Designing a minibinder for rice succinate dehydrogenase subunit 5

A lone tyrosine stands out on a largely helical face of rice mitochondrial succinate dehydrogenase subunit 5, where nonpolar side chains mix with charged ones.

Target: SSNEKHLPAISDPEVESAFKDLMAASWTGLPDSLVIEAKKAASKATDDKAGKEALLNVFRAAEACEEFGGVLVTLRMALDDLCGITGENVGPLPGYIEDAVKSAYKRYMKYLESFGPEENYLRKKVENELGTKMIHLKMRCSGVGSEWGKITLIGTSGISGSYVELRA

Starting 93-residue binder: DAEMDRHVAEAERRLAEAEAAWDAFMANPPDDEELVTLKRFRIIALRAAFRRLKRMRRAAESGDPELEAAFRRYYRFLDRRMLLYIDYIRLLN

A model of the two together, with the target as the first chain:
């Protein structure tokens, strides 16, 4: 949205190009060429220290979101396997799955809270990349009657039509 | 067929690598209960997925094209999970 358009000022063209390419990309699966571009720009000798820091922050966020997003998808699929598509009832979740769901929720919330006021553009991108995956995980938890299907997710109110608001 | 056997062997090798990485991680775990919990989930999930892959390979020994196709789809899915697990370990360590 327009209120998160306050992007960092970047003067070095190669750093700016890598930054913009990362911000435009989906972080579900980073192409090798994008990773190479970002690493090359980050290692460049340049006077644009603030721009380089901004690039490093986005690159670290992109990598974190790619990996954490993979964990969230794997968790959702594990819940799907337990429930079955036909509504097969499941008893209490195995401990290791329940613990992982709790840990994923805590880690997601901690990560979003770690962004400072100068990093709002980055927080919003992370919300866009992870929010839907967290909603899908919450939906599966609700479907199996887990208490984790009832929690309020931060950072998802900006998703179109706010699925979380309708459920709360 | 030889391709499917090679796929099972590759998956077994990657699981062994994931097991070794898990053992090394747990020899001196960080003070980060959430990370330990998520990594424990991943290794348990990989073990279960590999057992399923082996069952599907045995079923495909019949030569039924649908069972062979099912095996190949599942192998591709499992290979992505094992790759993501390895990358996850590297980035978090």

All structures here, and all verdicts on binding, come from computation rather than measurement. Each variant mutates the template, the best binder so far.

What follows from E to M at position 34, T to H at 37, F to D at 41 and F to S at 77? E34 pairs with target R107 and K110, T37 meets target D99 and S103, and F77 meets target M77. F41 nestles among target T74, L75, A78, Y96, I97 and A100.

Prediction: Binding is severely impaired, with no reliable pose. Placing a charge in a largely nonpolar pocket is probably costly, though no mutation is isolated.

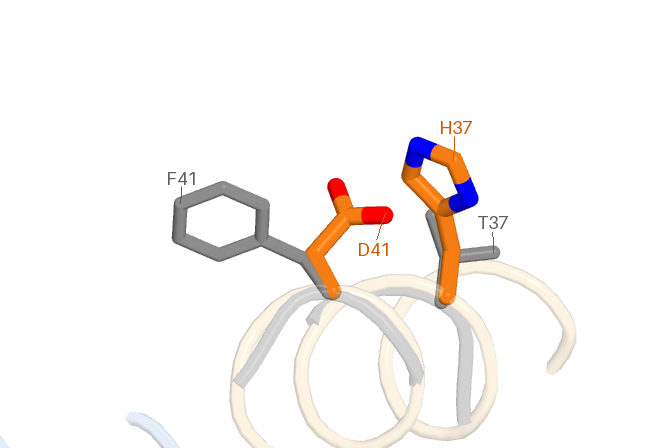
F to D at 41 and T to H at 37, overlaid, with old side chains gray, new ones orange and target residues, wherever drawn, blue. Throughout, dashed lines are the polar contacts of just the one model drawn; the text follows the consensus of the predictions, so the two can differ.

How about A to Q at position 45 in helix 2 and L to Y at 92 in helix 3? Neither original residue consistently touches the target.

Prediction: The variant underperforms in silico and cannot be placed confidently. Added bulk may interfere, but the contacts offer no explanation.

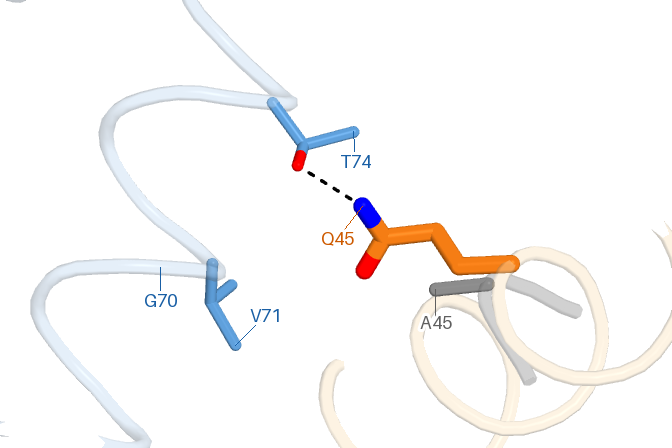
A to Q at 45, overlaid, with target G70, V71 and T74.

What comes of E to D at position 34 and Y to F at 88? E34 lies against target S103, K106 and K110, and Y88 against target E67.

Prediction: Binding improves greatly, and this becomes the template. In a shifted pose, D34 hydrogen-bonds to target S103 and forms a salt bridge with K106. F88 only grazes target E67, while binder Y85 gains target E66 and E67. The repositioning may explain the gain, which neither mutation can claim alone.

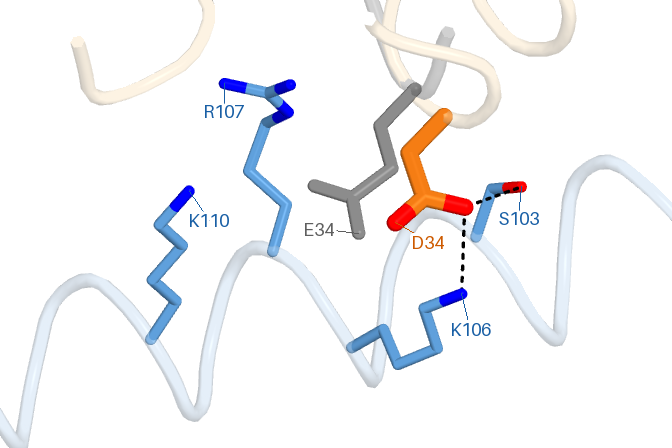
E to D at 34, with target S103, K106, R107 and K110.

How do F to R at position 88 and N to D at 93 fare? F88 brushes target E67, and the terminal N93 hydrogen-bonds to target R107.

Prediction: The pair underperforms. The pose moves, R88 merely skims target E66, and D93 has no steady partner. Binder I89 and L91 also lose backbone hydrogen bonds to target E67, plausibly adding to the cost.

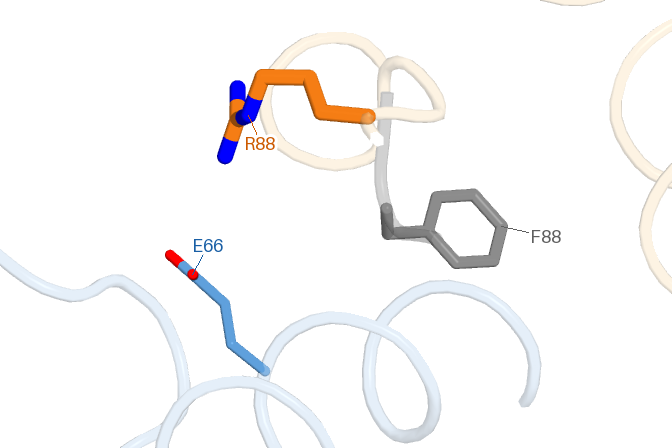
F to R at 88, overlaid, with target E66.

What does I to M at position 44 do, where helix 2 rests on target Y96?

Prediction: It is expected to impair binding, although M44 still meets that tyrosine. Branched isoleucine may fit the ring better than flexible methionine.

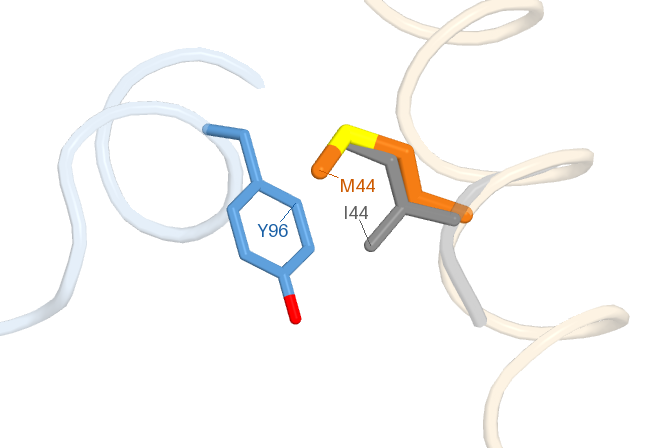
I to M at 44, with target Y96.

What about L to Q at position 35 and F to V at 41? L35 grazes target R107, while F41 occupies the nonpolar pocket.

Prediction: The variant underperforms badly, leaving no dependable pose. Valine may be too small for the pocket, although Q35 could share the blame.

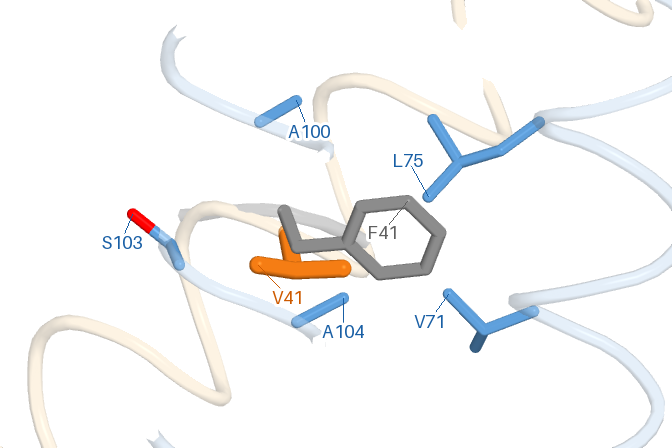
F to V at 41, overlaid, with target V71, L75, A100, S103 and A104.

What happens with R to Q at position 42, a helix 2 residue lacking a steady target partner?

Prediction: It outperforms the template and replaces it. Q42 settles against target V71, which likely suits a shorter, neutral neighbour. Binder R80 gains a salt bridge to target E66, and binder R81 a hydrogen bond to the target's E67 backbone, while binder Y85 loses its packing.

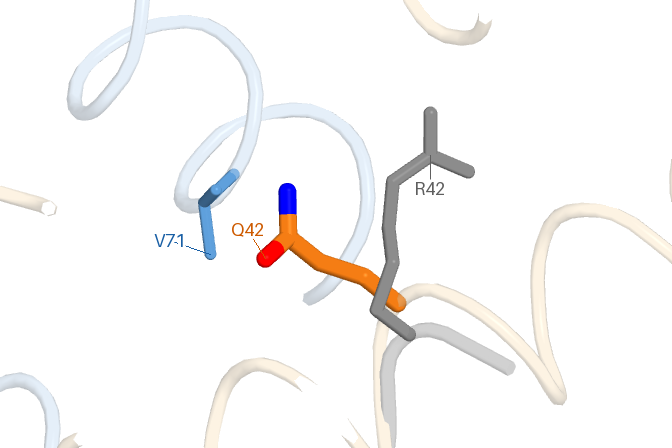
R to Q at 42, with target V71.

How do D to E at position 34, R to Q at 81, D to K at 87 and F to Y at 88 combine? D34 engages target S103 and K106, and R81 target E67 and G70. D87 and F88 now lack lasting contacts.

Prediction: Modelled binding improves, so all four carry forward. The pose shifts, E34 pairs with target K106 and K110, and Q81 makes only glancing contacts. K87 pairs with target E66, while Y88 hydrogen-bonds to that glutamate and the target's E63 backbone. Better charge matching at both patches may be responsible.

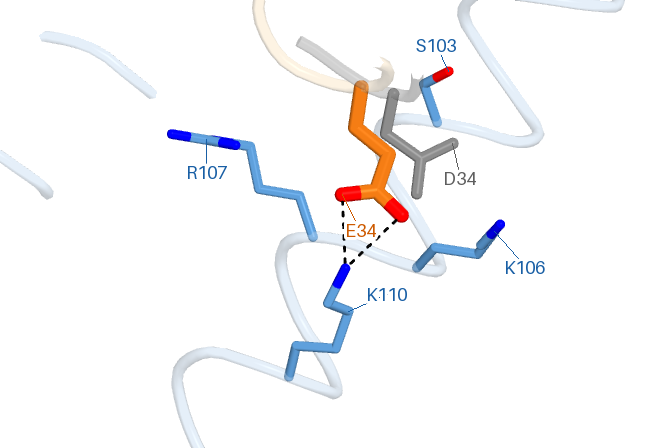
D to E at 34, with target S103, K106, R107 and K110.

What results from H to R at position 7, A to K at 45, R to K at 80 and L to I at 84? H7 has no target partner, A45 skims target T74 and M77, R80 hydrogen-bonds to the target's T28 backbone, and L84 meets target E66.

Prediction: Binding is essentially unchanged, and the template stays. K45 lies against target T74 and A78, I84 preserves its contact, and K80 loses the hydrogen bond. Gains and losses may cancel.

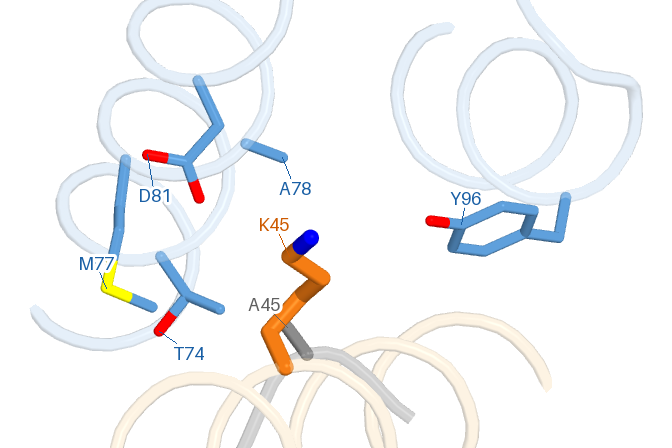
A to K at 45, with target T74, M77, A78, D81 and Y96.

What do E to D at position 34 and Y to F at 88 do on this template? E34 holds two target lysines, and Y88 hydrogen-bonds to target E63 and E66.

Prediction: The variant roughly matches the template. D34 keeps the bridge to target K106, and F88 keeps the ring's packing. This pair's earlier benefit evidently depends on context.

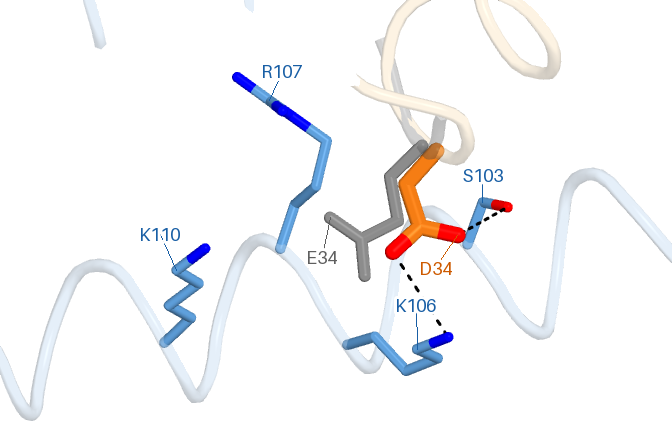
E to D at 34, with target S103, K106, R107 and K110.

Starting from those same contacts, what of E to Q at position 34 and Y to H at 88?

Prediction: Computed binding holds level. Q34 touches only target S103, while H88 retains the packing and a hydrogen bond to target E66. The salt bridges at 34 appear dispensable here.

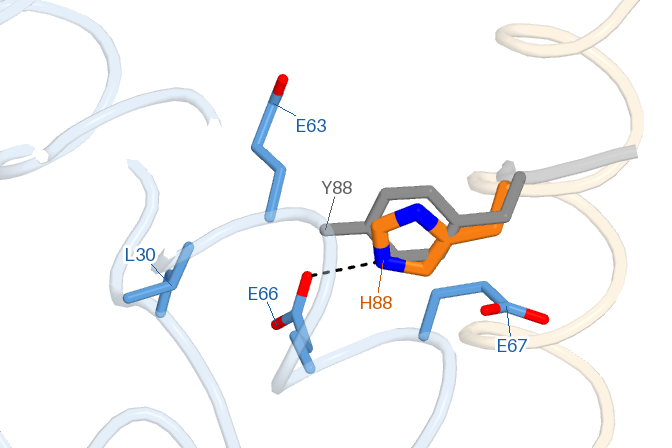
Y to H at 88, with target L30, E63, E66 and E67.

And Y to N at position 88 alone, where the ring spans target E63, E66 and E67?

Prediction: Little changes overall. N88 reaches just target E67, but new packing by binder K39, R52 and L92 may compensate.

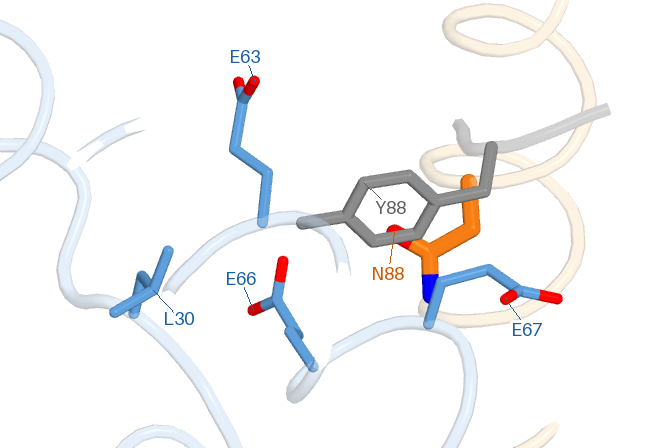
Y to N at 88, with target L30, E63, E66 and E67.

How do A to S at position 45 and L to Q at 91 compare? A45 lightly touches target T74 and M77, and L91 target E63.

Prediction: Variant and template perform about equally. S45 brushes target T74 and Q91 target E63, contacts probably too slight to matter.

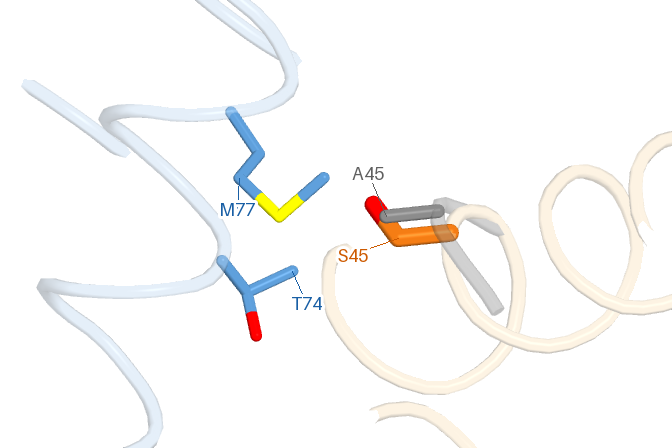
A to S at 45, with target T74 and M77.

What follows T to K at position 37, F to M at 41, I to K at 44 and Y to F at 88? The originals contact, respectively, the target's D99 and S103, nonpolar pocket, Y96 and glutamate cluster.

Prediction: Binding is slightly impaired. K37 retains target D99, K44 target Y96, and F88 its packing. M41 reaches only target L75 and A100, suggesting that methionine partly substitutes for the ring.

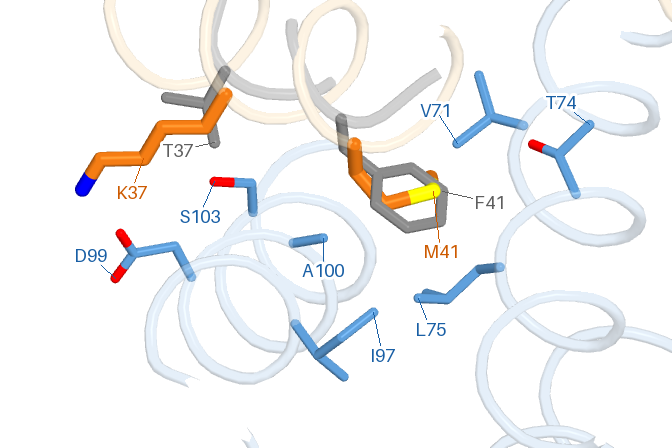
F to M at 41 and T to K at 37, with target V71, T74, L75, I97, D99, A100 and S103.

What about R to A at position 13, K to R at 87, Y to H at 88 and L to R at 91? R13 has no target partner, K87 pairs with target E66, Y88 covers the glutamates, and L91 grazes target E63.

Prediction: The variant underperforms in silico. Yet R87 bridges to target D32 and E66, R91 to target E63, E66 and E67, and H88 hydrogen-bonds to target E67. Binder K39 loses its bridge to that residue, so the positive charges may be competing.

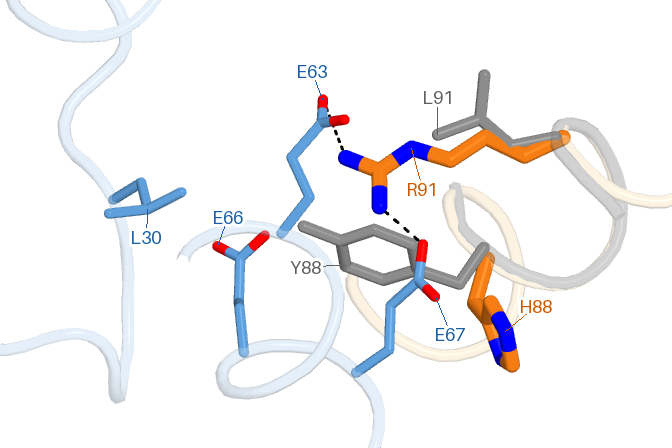
Y to H at 88 and L to R at 91, with target L30, E63, E66 and E67.

The best design is the eighth variant: DAEMDRHVAEAERRLAEAEAAWDAFMANPPDDEELVTLKRFQIIALRAAFRRLKRMRRAAESGDPELEAAFRRYYRFLDRQMLLYIKYIRLLN

It differs from the start by R to Q at positions 42 and 81 and D to K at 87. It is predicted to bind far better, with a confidently modelled interface.

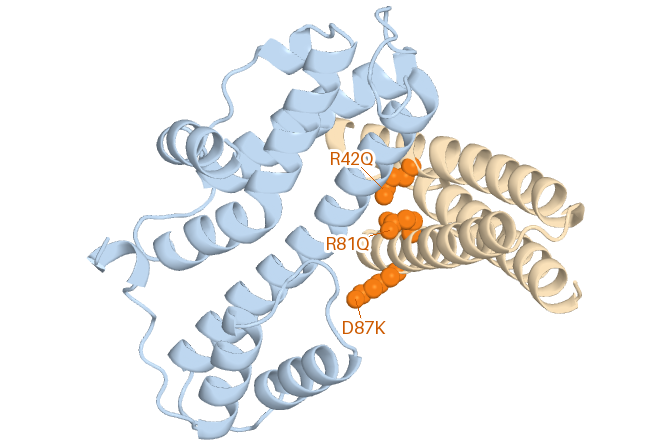
The final complex, with target pale blue, binder pale orange and side chains differing from the start as orange spheres.

The predictions favor a nonpolar core on binder helix 2: phenylalanine at 41 in the pocket, leucine at 38 beside it, and isoleucine at 44 on target Y96, with neutral glutamine at 42 over target V71. Around these, acidic binder residues at 32 and 34 face the target's basic patch, and lysines at 39 and 87 face its glutamates. Position 34 also tolerates glutamine, and 88 accepts tyrosine, phenylalanine, histidine or asparagine. The models argue against methionine at 44 and, less directly, against small or charged residues at 41 and crowding arginines around the target's glutamates.